Tuning a minibinder against a Secundilactobacillus DUF2969 protein

The target, a DUF2969 domain-containing protein or one domain of it: MSKKNQPIGVAIDEVQQGELTVLQVSIKDDVIGVIKPLDKTFEVDIEGDQPVKVKTQDDGIEYLIQAYNLHH

The starting binder, 78 residues long: MRIEIEVDEEIEKEIMEIVRELIEKIREFRKKNEGDEEAEREIIQEAFAQGKKKLKKKYPDNKNVVYYFLFQFGDSLN

Folding the sequences together gives this model.
């Protein structure tokens, strides 16, 4: 049934940055960026890019998946 | 936590139809606007947003649908 389709894994790991627990997102073992919870929003950080703010954690994951293809 | 980006076969076909439509629009744009890098970037970003919006409306509780679209459309742009 699952013939040529190879599932793409997204890994989300909680890591500590100082006092803040952030979500580190990796695709195919490549760390794409982190999602930092803030007061009312989330901040998405990709190395080499300016941080962006999103409303939800899911929006952050979407941003990182989209960015993955632009950097690879 | 690990997420395997998989969708039902029926949904996969729907996503790939959307991807194909968006890719066709971008290819036609490139032919007509060769060299306008800013305009190309804008139409690509609009295509990402359009596909996400459509699929989030239809499948609001299935995050893998949007993730699958984002990956497949991005891959198809190359």
């Amino acid at each position: 049934m699952s013939k040529k389709n190879q599932p793409i894994g997204v890994a989300i790991d909680e890591v500590q940055q100082g006092e803040l627990t952030v979500l580190q997102v990796s695709i195919k073992d490549d760390v794409i960026g982190v999602i930092k919870p803030l007061d009312k929003t989330f901040e998405v950080d990709i190395e080499g890019d300016q941080p962006v703010k999103v409303k939800t954690q899911d929006d952050g994951i979407e941003y990182l998946i989209q960015a993955y293809n632009l950097h690879h | 936590m690990r997420i395997e980006i998989e969708v039902d076969e029926e949904i996969e076909k729907e996503i790939m139809e959307i991807v194909r439509e968006l890719i066709e629009k971008i290819r036609e744009f490139r032919k007509k606007n060769e060299g306008d890098e800013e305009a190309e970037r804008e139409i690509i970003q609009e295509a990402f947003a359009q596909g996400k919006k459509k699929l989030k409306k239809k499948y609001p509780d299935n995050k893998n649908v949007v993730y699958y679209f984002l990956f497949q459309f991005g891959d198809s742009l190359n």

The site combines the target's strand around Val10 and Ile12 with a helix bearing acidic Asp58 and Glu62, hydrophobic Ile61 and Ile65, and polar Gln66 and Asn69. The binder lays its N-terminal strand alongside the target's strand and sets its second and third helices against the target's helix. All structures and outcomes here are model predictions, not experimental results. Each design mutates the baseline, meaning the best binder so far, and is compared with it.

Is predicted binding diminished in the p.Phe48Gln + p.Tyr67Leu + p.Leu70Ala design? Yes, and the baseline stands. Gln48, in the second helix, adds a hydrogen bond to target Asn69. In the third helix, however, Leu67 loses target Ile65 and Ala70 loses target Glu62. The smaller side chains probably cover the target's helix less well.

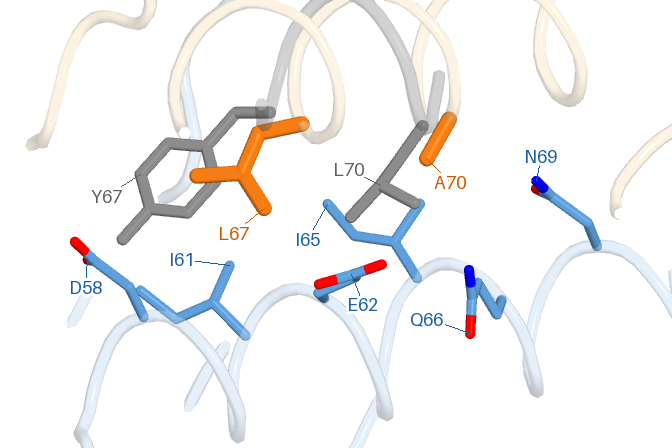
p.Tyr67Leu + p.Leu70Ala near target Ile61, Glu62 and Ile65, with old side chains gray, new ones orange and target residues blue. The close-ups each come from a single predicted structure, whose polar contacts are dashed; the description keeps to bonds found in a majority of the models.

Briefly, what is predicted for p.Lys63Glu + p.Val66Met? Binding is severely impaired, with no reliable placement of the binder. Lys63 had formed a salt bridge with target Asp58, which glutamate would be expected to repel. Replacing Val66 with a longer residue beside target Glu62 may contribute too.

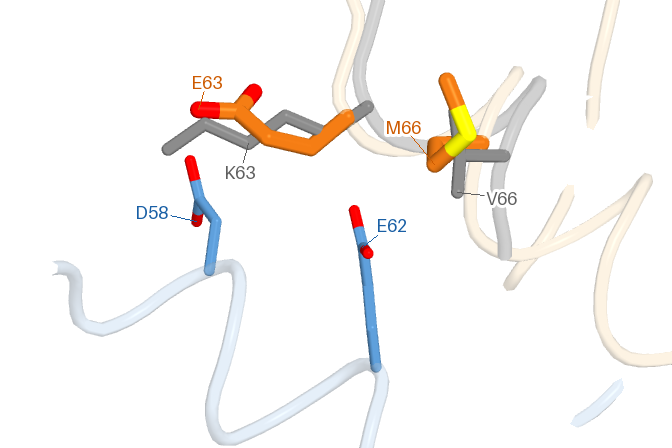
p.Lys63Glu + p.Val66Met beside target Asp58 and Glu62.

Would p.Ile5Met + p.Phe48Tyr hurt the binder's modelled grip? No, it should hold about steady, and the baseline is kept. Met5 preserves the backbone pairing with target Ile8 and the contact with target Val10, while Tyr48 rests against target Gln66 as phenylalanine did. Both swaps retain the old chemical character.

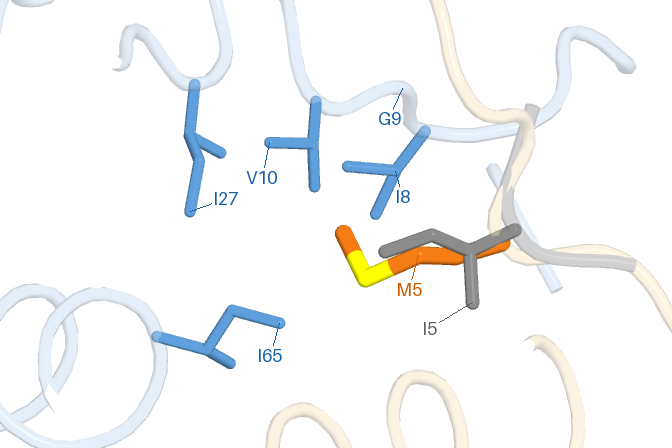
p.Ile5Met near target Ile8, Gly9 and Val10.

What binding outcome is expected of p.Met1Gln + p.Glu6Pro + p.Lys56Met? It is likely far worse than the baseline, and the complex has no dependable model. Met1 had lain against target Ile12, Glu6 against target Pro7, and Lys56 had paired with target Asp59 and Glu62. Losing that positive charge could matter, as could proline's constraint on the backbone beside the paired strand.

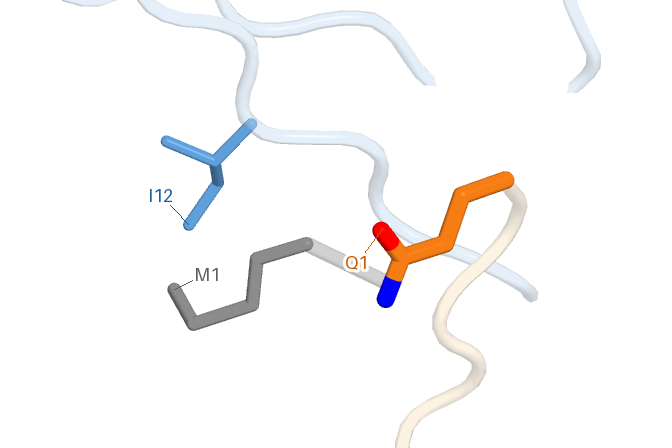
p.Met1Gln near target Ile12, with the variant laid onto the earlier design's pose.

If p.Phe48Asp + p.Lys63Leu were the only difference from the baseline, would predicted binding stay the same? No, it would decrease. Asp48 gains a hydrogen bond to target Gln66, but Leu63 only touches target Asp58, without the salt bridge. Adding an acid and removing a base plausibly suits this acidic helix poorly.

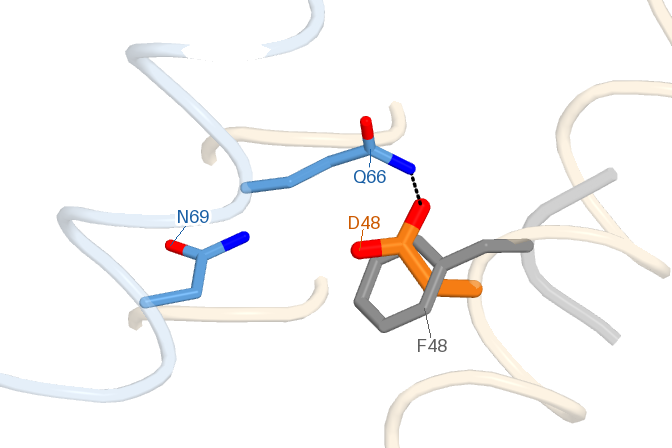
p.Phe48Asp beside target Gln66 and Asn69.

Is computed binding increased, decreased or unchanged by p.Met1Ser + p.Phe48Gln? Increased, and this becomes the baseline. Where Met1 paired with target Ile12, Ser1 hydrogen-bonds to target Glu14 through backbone and side chain. The old pairings of Ile3 and Ile5 disappear, suggesting that the strand slides into a new register. Gln48 keeps contact with target Gln66 and hydrogen-bonds to target Asn69. It also appeared in the weaker first design, so it does not ensure a gain.

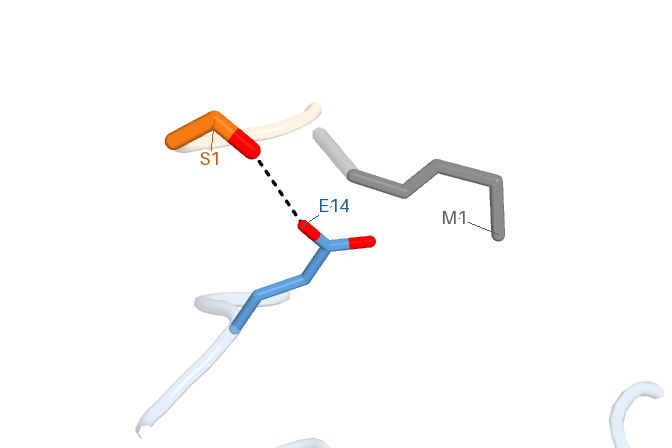
p.Met1Ser beside target Glu14, with the old binder laid onto the new pose.

Does p.Arg2Tyr + p.Lys63Asn + p.Leu70Asn diminish predicted binding? Yes, greatly. Tyr2 gives up arginine's salt bridge with target Asp13, Asn63 keeps only a hydrogen bond in place of the bridge to target Asp58, and polar Asn70 leaves target Ile65. The binder shifts and its strand returns to the earlier register. Lost charge pairing and lost hydrophobic contact may both count.

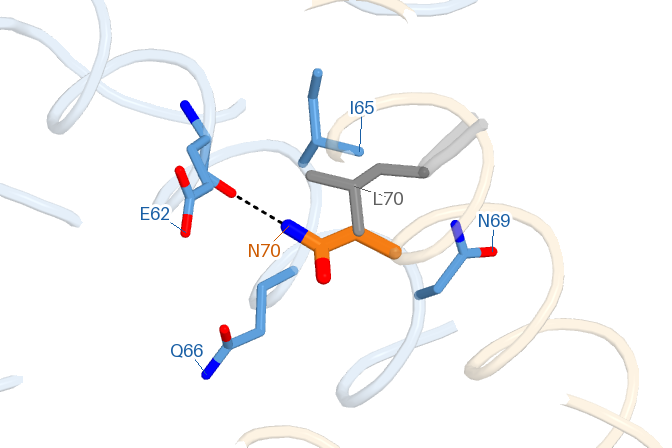
p.Leu70Asn among target Glu62, Ile65, Gln66 and Asn69.

In short, how should p.Gln45Val + p.Leu70Met affect binding? The prediction is that it impairs it. Val45 makes fuller contact with the target's Leu70, and the binder's Met70 keeps leucine's partners. Yet binder Ile44 loses the target's Leu70, and Lys52 its hydrogen bond to target Gln66. The mutated residues' own contacts do not explain the decline.

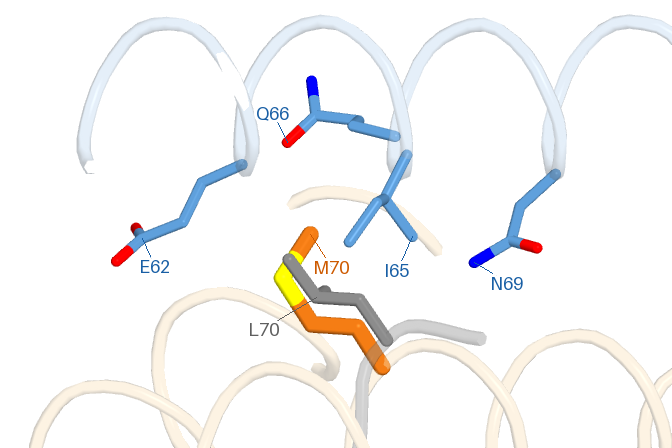
p.Leu70Met against target Glu62, Ile65, Gln66 and Asn69.

Would p.Gln45Ile + p.Tyr67Ser + p.Leu70Ile loosen the predicted grip? Yes, sharply. Ile45 reaches the target's Leu70 and binder Ile70 retains its neighbours, but Ser67 only grazes target Glu62. Tyrosine had covered target Ile61 and Glu62 and hydrogen-bonded to Asp58, so the missing ring is a likely cause. The strand also slips back to its earlier register.

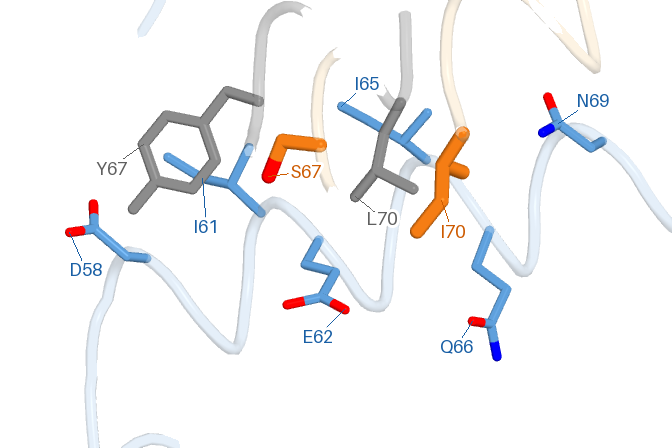
p.Leu70Ile + p.Tyr67Ser near target Asp58, Ile61, Glu62 and Ile65.

How is p.Ser1Phe + p.Gly74Thr expected to bind relative to the baseline? Likely much more weakly. Phe1 abandons target Glu14 for Ile12, perhaps because a hydrophobic residue prefers that neighbour. Thr74, in the third helix, gains contact with target Tyr68 and a hydrogen bond to Asn69, but binder Asp75 loses its salt bridge with target Lys28. New contacts need not mean a better interface.

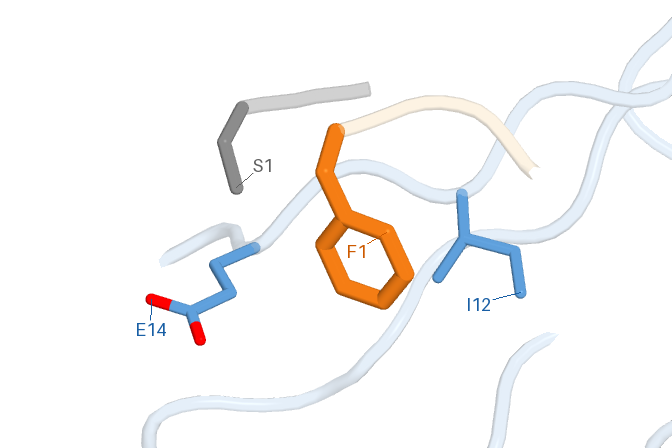
p.Ser1Phe near target Ile12 and Glu14.

With p.Glu4Ile + p.Val66Pro as the only change, would modelled binding remain the same? No, it would increase, and both mutations join the baseline. Glu4 had scarcely reached target Pro7, whereas Ile4, a hydrophobic residue well suited to strands, lies against target Ile8. Pro66 touches target Glu62 as valine did. It sits near the start of the third helix, where proline can be tolerated, though its contacts reveal no benefit.

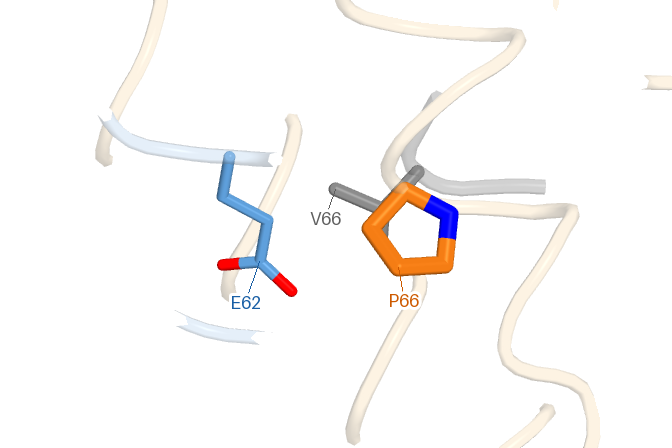
p.Val66Pro beside target Glu62.

Does p.Gln48Thr + p.Lys63Asn raise, lower or preserve predicted binding? It lowers it substantially. Thr48 loses the hydrogen bond to target Asn69 and hardly reaches Gln66, while Asn63 again forfeits the salt bridge with target Asp58. The binder moves, and its second helix loses contact with the target's Leu70. Reach at 48 and charge at 63 may both be missed.

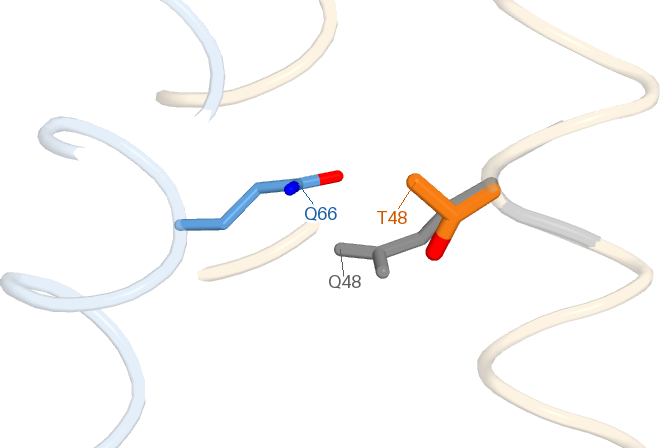
p.Gln48Thr near target Gln66, with the old binder laid onto the new pose.

Is expected binding diminished in the p.Arg2Phe + p.Lys56Gln design? Yes, severely. Phe2 lies along target Gly9 to Ala11 instead of pairing with Asp13, and neutral Gln56 cannot bridge to target Glu62. Binder Ser1 and Ile3 fall back from target Glu14 and Ile12 to Ile12 and Val10. Arg2 may therefore help hold the newer register.

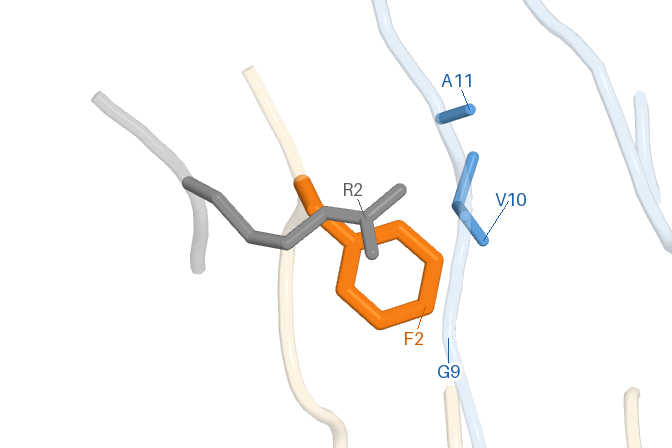
p.Arg2Phe near target Gly9, Val10 and Ala11, with the old binder laid onto the new pose.

Briefly, what does p.Ile44Ala + p.Leu70Arg do to computed binding? It impairs it heavily. Ala44 no longer reaches the target's Leu70. Arg70 gains a salt bridge with target Glu62 and a hydrogen bond to Gln66, but the binder is displaced and Gln48 loses target Gln66 and Asn69. The added charge pair apparently cannot offset the disturbed fit.

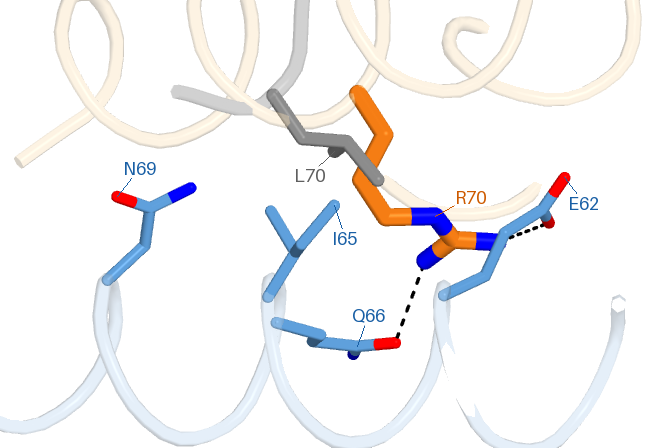
p.Leu70Arg among target Glu62, Ile65, Gln66 and Asn69.

Would p.Ile5Val + p.Asp8Ser + p.Phe71Tyr hurt the modelled grip? No, it would improve it, and the baseline takes on all three. Val5 keeps the backbone pairing with target Val10, and binder position 8 has no lasting target contact before or after. Tyr71 meets target Gly9, Val10, Ile27 and Lys28, just as phenylalanine did. Binder Tyr67 newly touches target Ile12, but these largely unchanged contacts leave the gain unexplained.

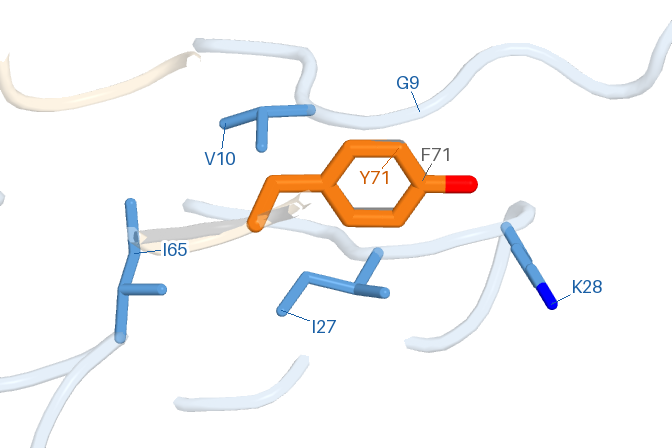
p.Phe71Tyr against target Gly9, Val10, Ile27 and Lys28.

What outcome is predicted for p.Ile3Thr + p.Glu24Ala + p.Tyr67Phe? Binding is likely comparable, so the baseline stays. Thr3 maintains the backbone bond to target Ile12, and position 24, in the first helix, is off the interface. Phe67 loses the hydrogen bond to target Asp58 and the contact with Ile12, but still covers Ile61 and Glu62. The ring seems to matter more than its hydroxyl.

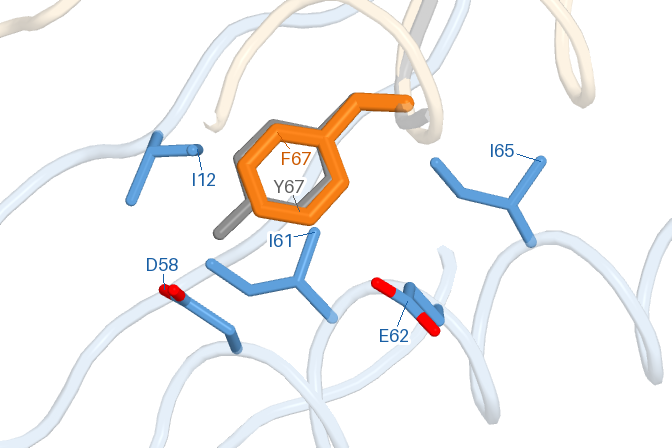
p.Tyr67Phe near target Ile12, Asp58, Ile61 and Glu62.

If only p.Ser1His + p.Leu70Tyr + p.Tyr71Asn separated a design from the baseline, would predicted binding hold? No, it would drop steeply. His1 keeps only the backbone bond to target Glu14, and Asn71 retains only target Val10 of tyrosine's partners. Tyr70 preserves leucine's contacts, but Lys56 loses its bridge to target Glu62. Lost aromatic coverage at 71 and crowding at 70 are plausible causes.

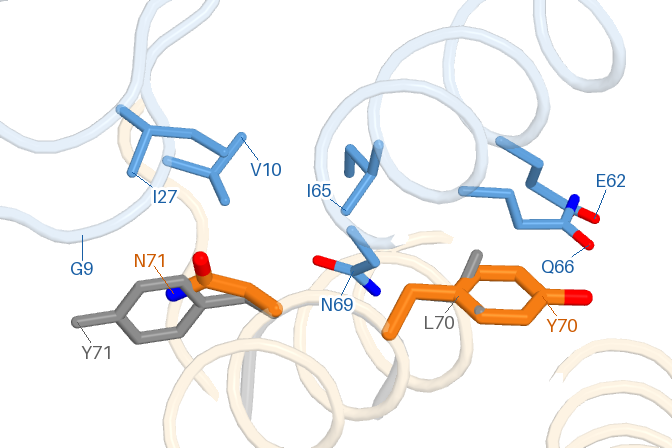
p.Leu70Tyr + p.Tyr71Asn near target Val10, Ile27, Glu62 and Ile65.

Is modelled binding increased, decreased or unchanged with p.Glu6Ser + p.Tyr67Phe + p.Asp75Glu? Essentially unchanged, and none is carried forward. Loop position 6 makes no steady target contact either way, Phe67 again covers target Ile61 and Glu62, and Glu75 keeps the salt bridge with target Lys28. Either acid appears to serve there.

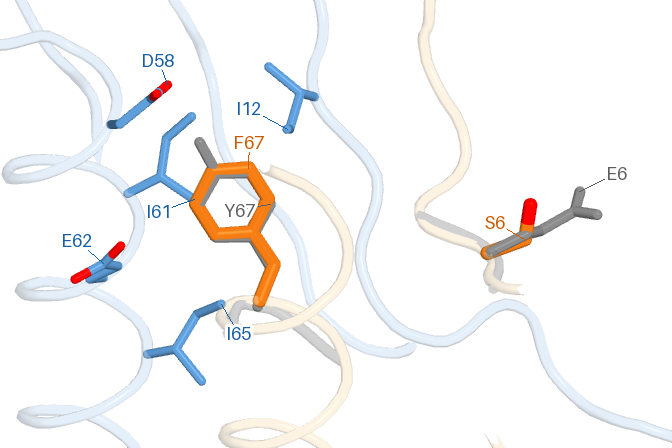
p.Tyr67Phe + p.Glu6Ser, shown with target Ile12, Asp58, Ile61 and Glu62.

Does p.Lys63Arg + p.Tyr67Phe diminish predicted binding? No, it is about the same, and the baseline remains. Arg63 preserves the salt bridge with target Asp58, while Phe67 keeps tyrosine's neighbours without its hydrogen bond. Positive charge, rather than lysine itself, seems to be what position 63 needs.

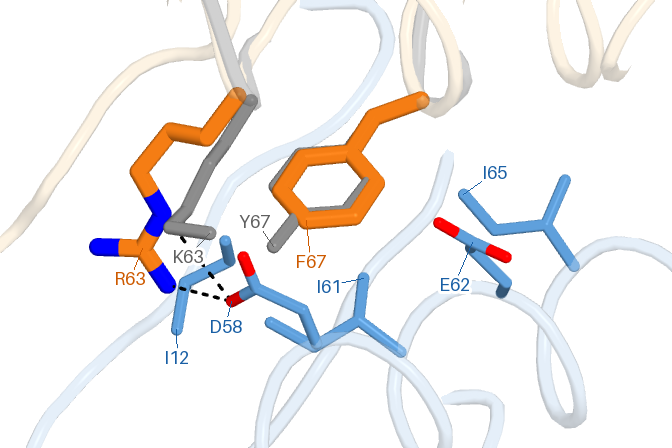
p.Tyr67Phe + p.Lys63Arg near target Asp58, Ile61 and Glu62.

The best design overall carries p.Met1Ser + p.Glu4Ile + p.Ile5Val + p.Asp8Ser + p.Phe48Gln + p.Val66Pro + p.Phe71Tyr. It is predicted to bind far better than the starting binder, with a confidently modelled interface.

Its sequence: SRIIVEVSEEIEKEIMEIVRELIEKIREFRKKNEGDEEAEREIIQEAQAQGKKKLKKKYPDNKNVPYYFLYQFGDSLN

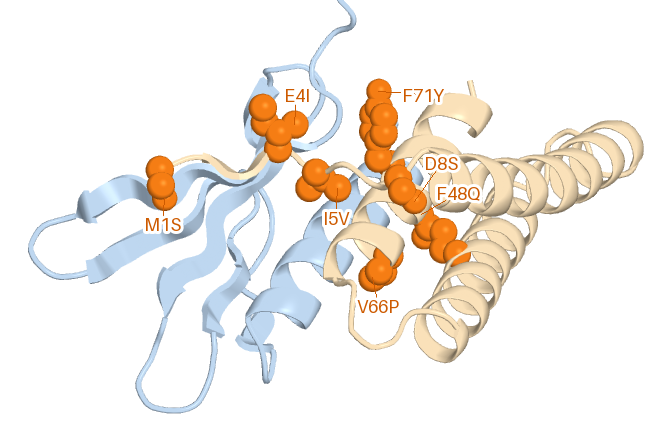
The whole final complex, with the target pale blue, the binder pale orange and side chains that differ from the start as orange spheres.

Since the mutations always come in groups, what this target wants is inferred from patterns across designs. Along its strand, the predictions favor backbone pairing of binder positions 1, 3 and 5 with target Glu14, Ile12 and Val10. Small, polar Ser1, basic Arg2 facing target Asp13, and hydrophobic Ile4 facing target Ile8 suit that arrangement.

Along the target's helix, they favor lysines at binder positions 52 and 56 for Glu62, lysine or arginine at 63 for Asp58, and glutamine at 48 for Gln66 and Asn69. They also favor Ile44 against the target's Leu70, an aromatic ring at 67 over target Ile61, and leucine at 70 against target Ile65. Tyrosine at 71 and an acid at 75 complete the interface near target Ile27 and Lys28.

The predictions argue against removing the positive charge at binder positions 2, 56 or 63, placing bulky rings at 1, shrinking the rings at 67 or 71, and replacing the binder's Leu70, since every design that does so is modelled to bind worse than its baseline.